# Reading an Antibody Interface on an Immunity Protein 35 Domain

How does an antibody hold a surface where greasy side chains, a charged loop and exposed backbone sit side by side? The target is an Immunity protein 35 domain-containing protein from Chitinophagaceae, and the sequence used may be one domain of it. The binder is an antibody Fv, a heavy and a light variable domain. All structures here are models, and every verdict on binding is computed from them, not measured.

Target sequence: MLNFEQAKVIALSKLKEIENEAKIRLAFFENDTLSFDYGWVFFYQSEEFVKTGDTQNMIGGNAPILIDKYDGNIYLTGTRKDIKEYVKIYSEFKKTWLS

Starting Fv, heavy then light: VH: QVQLQESGPGLVAPSQSLSITCTVSGFSLTSYPVNWVRQPPGKGLEWLGMIFTKGVTSYNSALKSRLSISKDNSKSQVFLKMNSLHTDDTARYYCARQDPPKLDYWGQGTTVTVSS VL: DIVLTQSPASLSASVGETVTITCRASGNAGKEFAWYQQKQGKSPQLLVYYTSKLADGVPSRFSGSGSGTQYSLKINSLQPDDFGSYYCQHIGETHTFGGGTKLEIK

This is the structural model for those sequences.
């Protein structure tokens, strides 16, 4: 299984990819990272919003990045549902895969 | 349909480096991690390390300084390199697919003898 | 790293007997625990994963159990085809195998 530092390396690489596509500097909310049975969820926003909290800098489409701790794969969640719902759906999928 | 096959040098001199290739078919290296395990003659299994789907690696702590695992996703190949060989590195070397909590498919293994 | 102490190292039993192989972990190993069977000259084969889940095609006379630091593989109604070596495995940040148990049929 991945440890947290390995998962963060993968998530940062994905964030850099999103940053290059969107042409906006991005940052993680380091204190908000969600840990669950099958991995981690990394939350991000524009770098300026993360630094200042100024809502003028908020971006949309910033689906949290889910890293699976078993295989290291990246899954983009969504912005339409509470993150706990996405984690629940993923966990049910993963339980089926494990069984 | 899922298959893994190890290919290695057979005989290697002490102090040299070992290189083994694991060729996989029936699955993508972007979907499943691959592990390396060795077994000295008449002895048990020893985990060497693994490579995750995104290329991050983990190694056996006692061997970490001598091991390197890499892959080429487009060629369906995983590579094991071990430096500074000793006669104690004589073993059968396996690659195995990880279906996240388990090693579900194994290659047949390749025997490597380290001898002067 | 978790160290696994597997016992016994060798075991002799008759067809029809029930045997139990144990693994003691040096720390809490959770549920990420597997068992493998290896016939002489062959690759290992998965028997049990996630402590108690049987791999596909494994007869129900095999069972795994455990928690914390104590894990076991039980084989009911031993068959001639069950002889060979058995290995426990913990799956963590690193993987660890037990030392193995050689099962011989009397």
């Amino acid at each position: 299984m991945l440890n947290f530092e390995q998962a963060k390396v993968i998530a940062l690489s994905k964030l850099k990819e999103i940053e290059n596509e969107a042409k906006i500097r991005l940052a993680f909310f380091e204190n908000d990272t969600l840990s669950f049975d099958y991995g981690w969820v990394f939350f991000y926003q524009s770098e300026e919003f993360v630094k200042t909290g100024d809502t003028q800098n908020m971006i949309g489409g910033n689906a949290p990045i889910l890293i699976d701790k078993y295989d290291g794969n990246i899954y983009l969640t969504g912005t339409r549902k509470d993150i706990k719902e996405y984690v629940k759906i993923y966990s049910e999928f993963k339980k089926t895969w494990l069984s | 349909q899922v298959q893994l096959q190890e290919s290695g040098p057979g005989l290697v001199a002490p102090s040299q480096s070992l290189s083994i290739t694991c060729t996989v078919s029936g699955f993508s290296l972007t979907s499943y991690p691959v592990n390396w395990v060795r077994q000295p003659p008449g002895k048990g299994l020893e985990w060497l390390g693994m490579i995750f789907t995104k290329g991050v690696t983990s190694y056996n702590s006692a061997l970490k300084s001598r091991l390197s695992i890499s892959k080429d996703n487009s060629k369906s190949q995983v590579f094991l390199k071990m430096n500074s060989l000793h006669t104690d590195d004589t073993a059968r070397y396996y690659c195995a697919r990880q279906d996240p909590p388990k090693l579900d498919y194994w290659g047949q293994g390749t025997t490597v003898t380290v001898s002067s | 790293d978790i160290v696994l102490t597997q016992s016994p190292a060798s075991l002799s039993a008759s067809v029809g007997e029930t045997v139990t192989i144990t693994c003691r972990a040096s720390g809490n190993a959770g549920k990420e625990f597997a068992w493998y069977q290896q016939k002489q000259g062959k690759s290992p084969q998965l028997l049990v994963y996630y402590t108690s889940k049987l791999a596909d095609g494994v007869p129900s006379r095999f069972s795994g159990s455990g928690s914390g630091t104590q894990y076991s593989l039980k084989i009911n109604s031993l068959q001639p085809d069950d002889f060979g070596s058995y290995y426990c495995q913990h799956i963590g940040e690193t993987h660890t195998f037990g030392g193995g148990t050689k099962l011989e049929i009397k």

Residues are numbered sequentially along each chain, not by an antibody scheme. The site gathers the target's first residues, M1 and L2, one face of a helix (Q6, I10), the loop and strand from Y70 to I74, and the end of the chain (W97, L98, S99). Each step tests substitutions on the baseline, the best design so far, and one useful exercise is to guess each result before reading on.

## The Q6 helix and the Y70 loop

The first step pairs heavy S58Q with light E32Y. In the baseline, heavy S58, in the second heavy loop, hydrogen-bonds to target Q6. Light E32, in the first light loop, hydrogen-bonds to Y70 and rests against Y70 and M1. The pair is predicted to bind much more weakly, and the baseline stands. The model settles on no trustworthy placement for either new residue, so the contacts cannot say why. Both replacements are larger or bulkier than what they replace, which may be hard to accommodate.

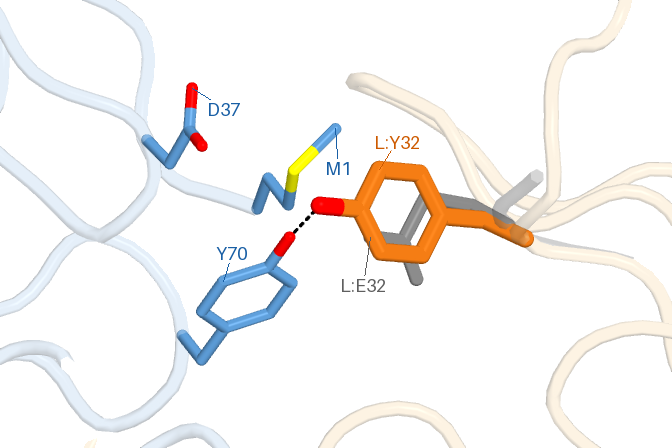
Light E32Y near target residues M1, D37 and Y70, with the old side chain in gray, the new one in orange and the target in blue. These views use one predicted model apiece and draw its polar contacts as dashes; only those that persist from model to model count as bonds in the text.

## The second and third heavy loops

Next come heavy K54Q and heavy K102R. K54 lies against target I10 and I74, while K102, in the third heavy loop, has no lasting contact with the target. This double substitution is favored by the calculation, and both changes carry forward. Q54 keeps the same two isoleucine contacts and R102 still touches nothing steadily. Nearby, heavy P100 gains L98 and light E32 loses M1. One inference is that a neutral side chain suits the isoleucines better than a charged one, though the step does not separate the two changes.

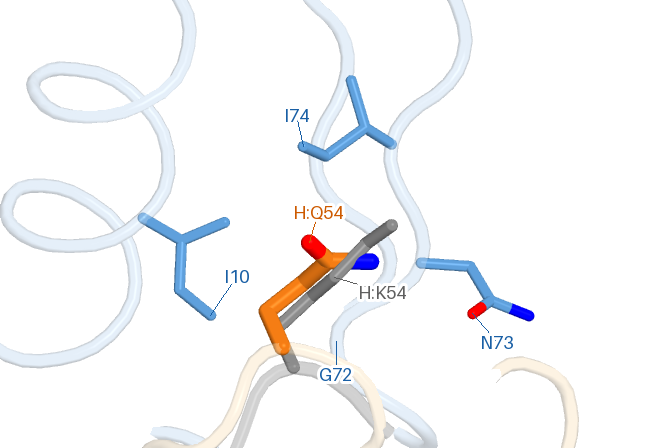
Heavy K54Q beside target residues I10, G72, N73 and I74.

The following step changes heavy T53G and heavy P100L. T53 is richly connected: its backbone pairs with that of target D71, its side chain hydrogen-bonds to D71's backbone and to N73, and it packs against both. P100 leans on W97 and L98. The model makes this version far less likely to bind, so the baseline is kept. G53 retains only a faint contact with D71, whereas L100 adds Y70 to its two neighbors. Glycine has no side chain with which to hydrogen-bond, and that loss probably outweighs the extra greasy contact.

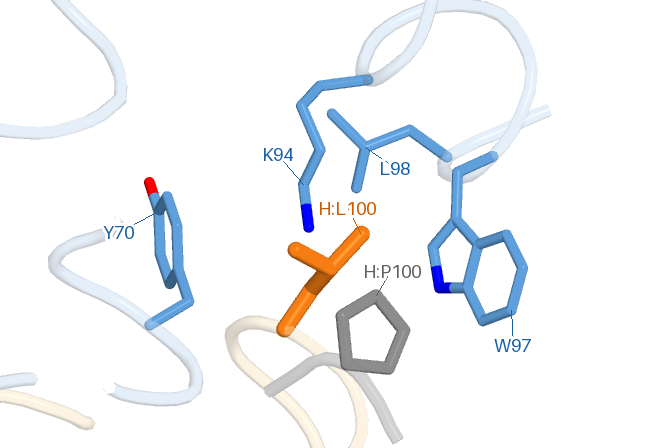
Heavy P100L near target residues Y70, K94, W97 and L98.

## The heavy loops over D71

Heavy P33I and heavy F52Y are tried together. P33, in the first heavy loop, sits against D71; F52, in the second, covers M1, L2, Y70 and D71. The calculation disfavors the pair, and neither is kept. I33 still meets D71. Y52 gains hydrogen bonds to the backbone of M1 and L2 but no longer packs on M1 or Y70, and neighboring T53 loses its backbone pairing with D71 and its packing on D71 and N73. The new polar contacts probably do not repay those losses.

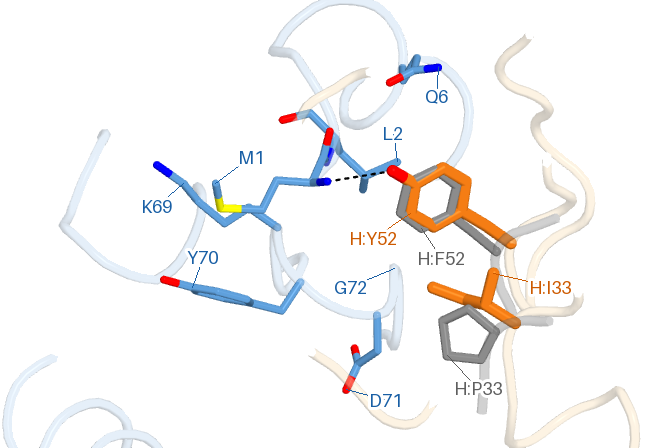
Heavy P33I and F52Y around target residues M1, L2, Q6, K69, Y70, D71 and G72.

## The third heavy loop beside W97 and L98

Heavy D99N and heavy P100F alter adjacent positions. D99 hydrogen-bonds to W97 and packs on it; P100 touches W97 and L98. With both changed, the antibody is predicted to bind more tightly, and the two become part of the baseline. N99 keeps the packing but not the hydrogen bond. F100 now reaches Y38, Y70, K94, W97 and L98, while light Y49 and Y50 both settle on L98, Y49 also hydrogen-bonding to its backbone. A large aromatic ring likely suits this mostly greasy patch, although D99N may contribute too.

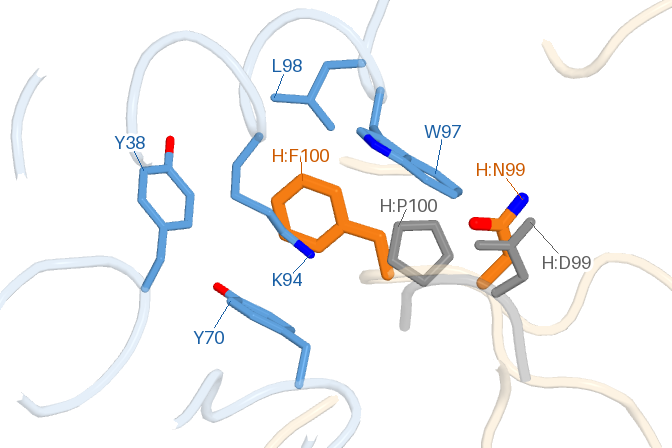
Heavy D99N and P100F among target residues Y38, Y70, K94, W97 and L98.

## The light chain between M1 and L98

Now light Y49F and light G92L are introduced. Y49, a framework residue, packs on L98 and hydrogen-bonds to its backbone. G92, in the third light loop, pairs backbone to backbone with M1. Predicted binding falls sharply, and the baseline is unchanged. F49 loses its target contacts, and L92 packs on M1 but gives up the backbone pairing. Heavy V56 picks up L2, yet heavy F100 loses Y38, K94 and W97. Phenylalanine lacks the hydroxyl needed for tyrosine's hydrogen bond, but the wider losses suggest that more than this is at work.

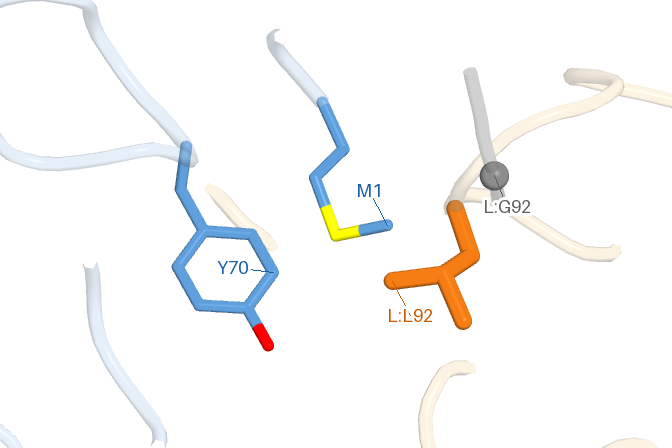
Light G92L near target residues M1 and Y70.

Light E32V and light Y49L follow. E32 hydrogen-bonds to Y70 and packs on it, and Y49 makes its two contacts with L98. The model rates the result much less likely to bind, so both originals stay. V32 keeps only a trace of contact with Y70 and L49 has no stable partner, while heavy V56 again gains L2. Neither new side chain can form a hydrogen bond, a plausible cost here.

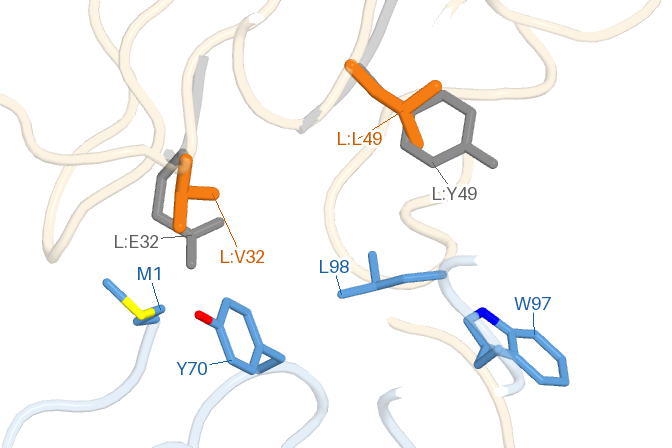
Light E32V and Y49L near target residues M1, Y70, W97 and L98.

## The first heavy loop and the third light loop

Heavy P33N is joined by light I91Q. P33 packs on D71, and I91 makes only marginal contact with M1. The combination is strongly disfavored by the calculation and is not adopted. N33 keeps D71 and even gains a hydrogen bond to the backbone of Y70; Q91 remains marginal. Light K53 gains L98, but heavy F52 loses Y70 and heavy T53 loses its packing on D71. These modest shifts do not fully explain so large a drop.

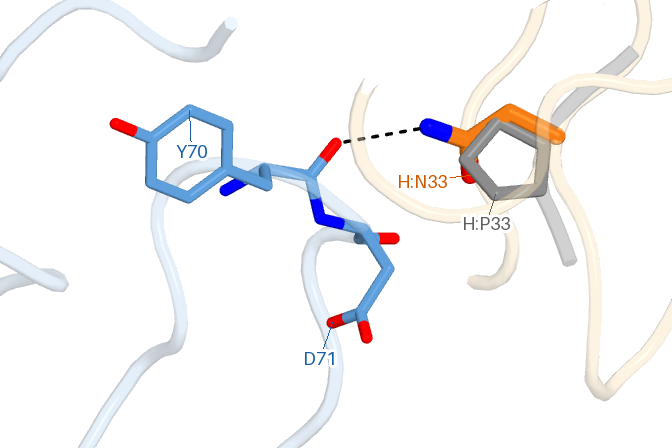
Heavy P33N beside target residues Y70 and D71.

Heavy S31D and light G92L are next. S31 only grazes D71 and N73, and G92 holds its backbone pairing with M1. Again the predicted binding is much weaker, and the baseline remains. D31 grazes N73 alone. L92 this time keeps the pairing and packs on M1 as well, while V56 gains L2 and light K53 gains S99. F100, however, loses Y38, K94 and W97, just as in the earlier step with G92L. The added bulk of leucine may disturb the fit at a distance, though S31D could also play a part.

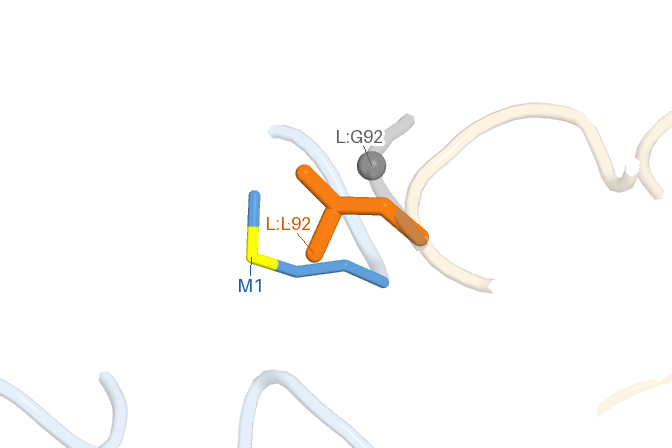
Light G92L near target residue M1.

## Threonine 53 and tyrosine 49

Heavy T53Y and light Y49F are combined. T53 still hydrogen-bonds and packs at D71 and N73; Y49 still holds L98 by packing and a hydrogen bond to its backbone. The model predicts a large loss of binding, and neither substitution is retained. Y53 packs on G72 and N73 but has none of the threonine's hydrogen bonds, and F49 keeps only the packing. Heavy Q54 and R102 gain hydrogen bonds to the backbone of G72 and W97 respectively, while Q54 loses I74. Losing the links to D71 is the likelier cost.

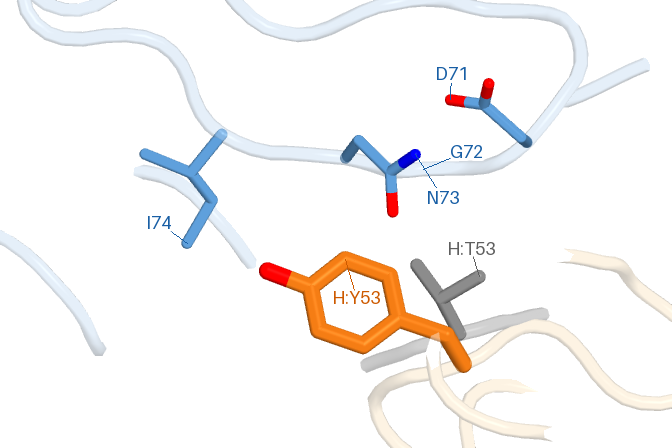
Heavy T53Y around target residues D71, G72, N73 and I74.

## The light-chain surface around Y70 and L98

This step makes light E32D and light K53Y. E32 hydrogen-bonds to Y70 and packs on it; K53, in the second light loop, has only slight contact with L98. The new version is more likely to bind, by the model, and both changes enter the baseline. D32 reproduces both contacts with Y70, Y53 now packs on L98, and heavy R102 gains a hydrogen bond to the backbone of W97. An aromatic side chain plausibly suits L98 better than a charged lysine, but the pair is not separated.

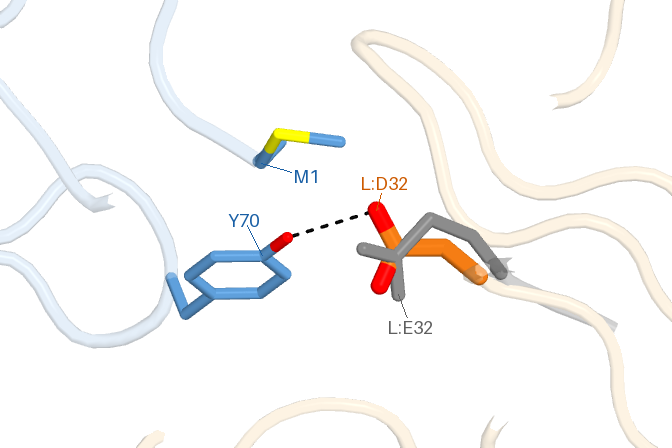
Light E32D beside target residues M1 and Y70.

Light Y50D and light I91V come next. Y50 packs on L98, and I91 has its marginal contact with M1. Predicted binding drops steeply, leaving the baseline in place. D50 hardly meets L98, and V91 is as marginal as before. Heavy P101 swaps L98 for Y70, and F100 loses W97. A small, charged side chain is probably a poor partner for leucine.

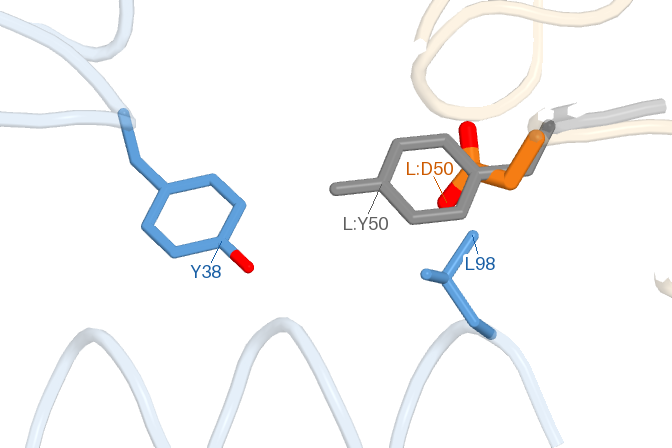
Light Y50D near target residues Y38 and L98.

## The second heavy loop and its neighbors

Heavy T53I is paired with heavy S58Y. T53 contributes its hydrogen bonds and packing at D71 and N73, and S58 its hydrogen bond to Q6. The calculation disfavors the pair by a wide margin, and both are dropped. With no reliable placement for either new residue, the contacts cannot be compared. Isoleucine's side chain cannot hydrogen-bond, which may be part of the cause.

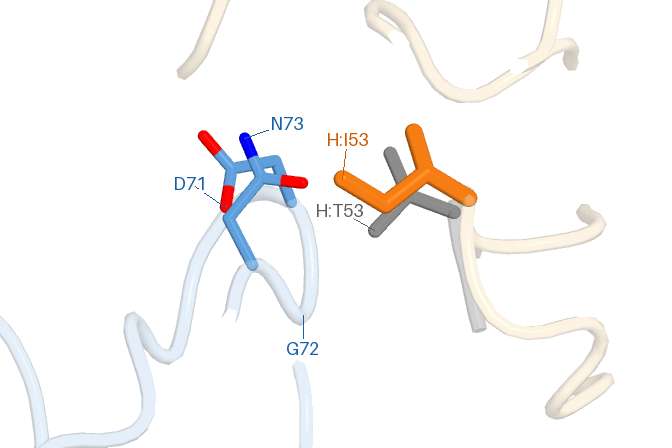
Heavy T53I laid onto the earlier design's pose, near target residues D71, G72 and N73.

Heavy S31T then accompanies heavy F52G. S31 only brushes D71 and N73, while F52 covers M1, L2, Y70 and D71. This version is predicted to bind far more weakly, and the baseline holds. Once more, neither replacement has a dependable modeled position. Glycine removes the whole aromatic side chain, a likely contributor.

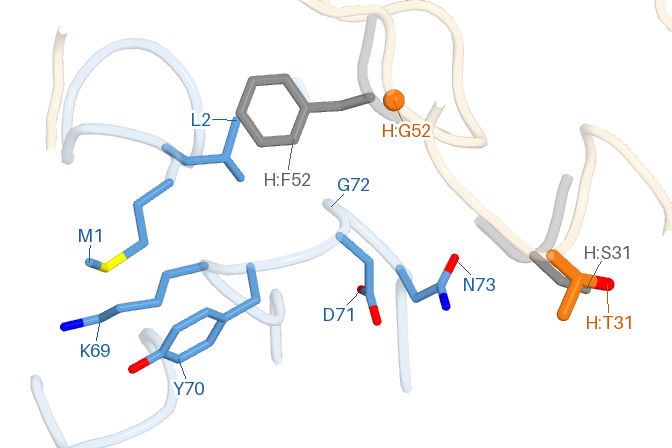
Heavy F52G and S31T laid onto the earlier design's pose, around target residues M1, L2, K69, Y70, D71, G72 and N73.

Heavy F52V and light Y50S trim two aromatic residues: F52 with its four target neighbors, and Y50 with L98. The trimmed pair is predicted to bind more weakly, and is not carried forward. V52 packs on L2, D71 and G72, losing M1 and Y70, and S50 hardly reaches L98. Light H95 gains a hydrogen bond to the backbone of M1. Smaller side chains probably leave too much of the greasy surface uncovered.

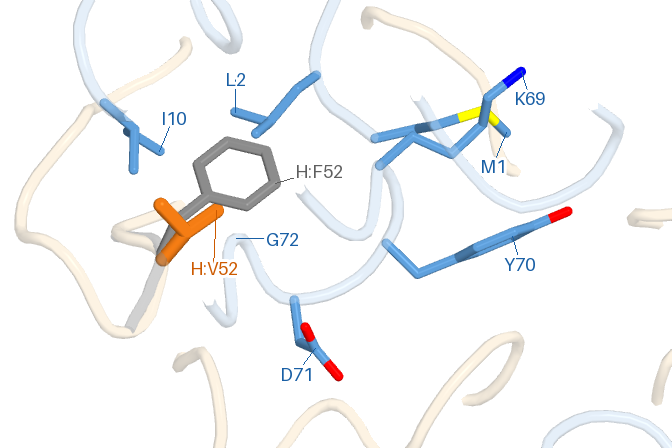
Heavy F52V among target residues M1, L2, I10, K69, Y70, D71 and G72.

## The light chain against L98

Light Y49S and light Y53V alter two residues that both pack on L98, Y49 also hydrogen-bonding to its backbone. The model sees essentially no change in binding, so the baseline is retained. S49 has no steady contact and V53 still packs on L98, while the backbone of heavy S31 gains a hydrogen bond to N73. That gain may offset the loss at position 49, whose contacts look less essential than the earlier steps might suggest.

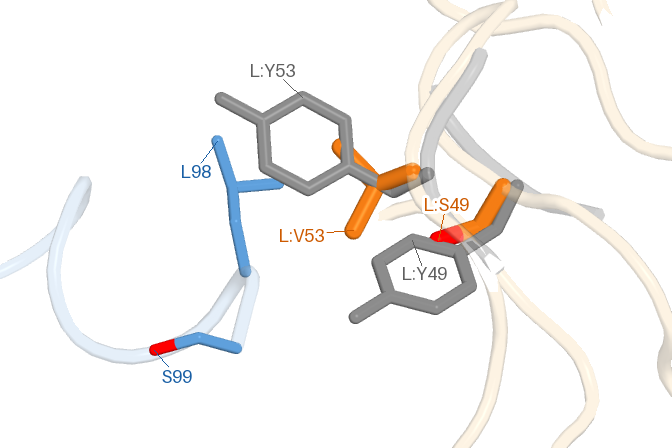
Light Y49S and Y53V near target residues L98 and S99.

## The best design

The best design is the baseline left by the light E32D and K53Y step. It carries heavy K54Q, D99N, P100F and K102R with light E32D and K53Y, and is predicted to bind far more tightly than the starting antibody.

Final Fv, heavy then light: VH: QVQLQESGPGLVAPSQSLSITCTVSGFSLTSYPVNWVRQPPGKGLEWLGMIFTQGVTSYNSALKSRLSISKDNSKSQVFLKMNSLHTDDTARYYCARQNFPRLDYWGQGTTVTVSS VL: DIVLTQSPASLSASVGETVTITCRASGNAGKDFAWYQQKQGKSPQLLVYYTSYLADGVPSRFSGSGSGTQYSLKINSLQPDDFGSYYCQHIGETHTFGGGTKLEIK

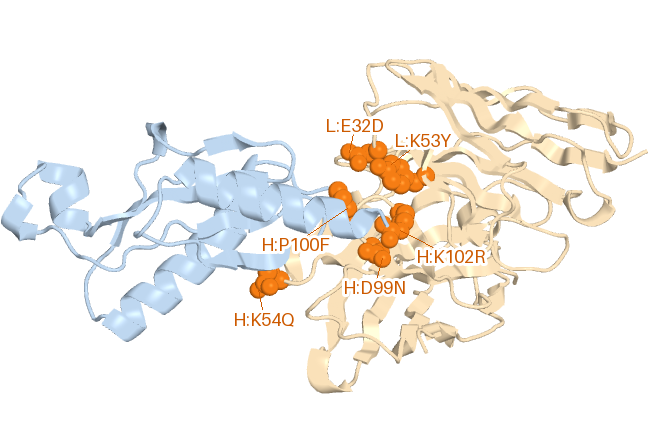
The whole final complex, with the target in pale blue, the binder in pale orange and the side chains that differ from the start as orange spheres.

## What this target wants from a binder

The predictions favor a heavy chain that keeps threonine at 53, where a small side chain that can hydrogen-bond meets D71 and N73; glycine, tyrosine and isoleucine all coincide with large predicted losses. They favor phenylalanine at heavy 52 over M1, L2, Y70 and D71, since tyrosine, valine and glycine all fare worse. At heavy 100, a large aromatic suits the patch around W97 and L98, and at heavy 54 a neutral glutamine serves beside I10 and I74. Heavy P33 and S58 also seem best left alone.

On the light chain, the predictions favor a short acid at 32 facing Y70, tyrosine at 50 against L98, and glycine at 92, next to M1. Position 53 accepts tyrosine or valine against L98. Position 49 remains open: phenylalanine and leucine appear only in losing pairs, yet serine appears in a neutral one.

What to avoid is stripping side chains from T53 or F52, putting a charge against L98, and adding bulk at G92. Because every step changes two residues at once, these are leanings to test one at a time, not settled rules.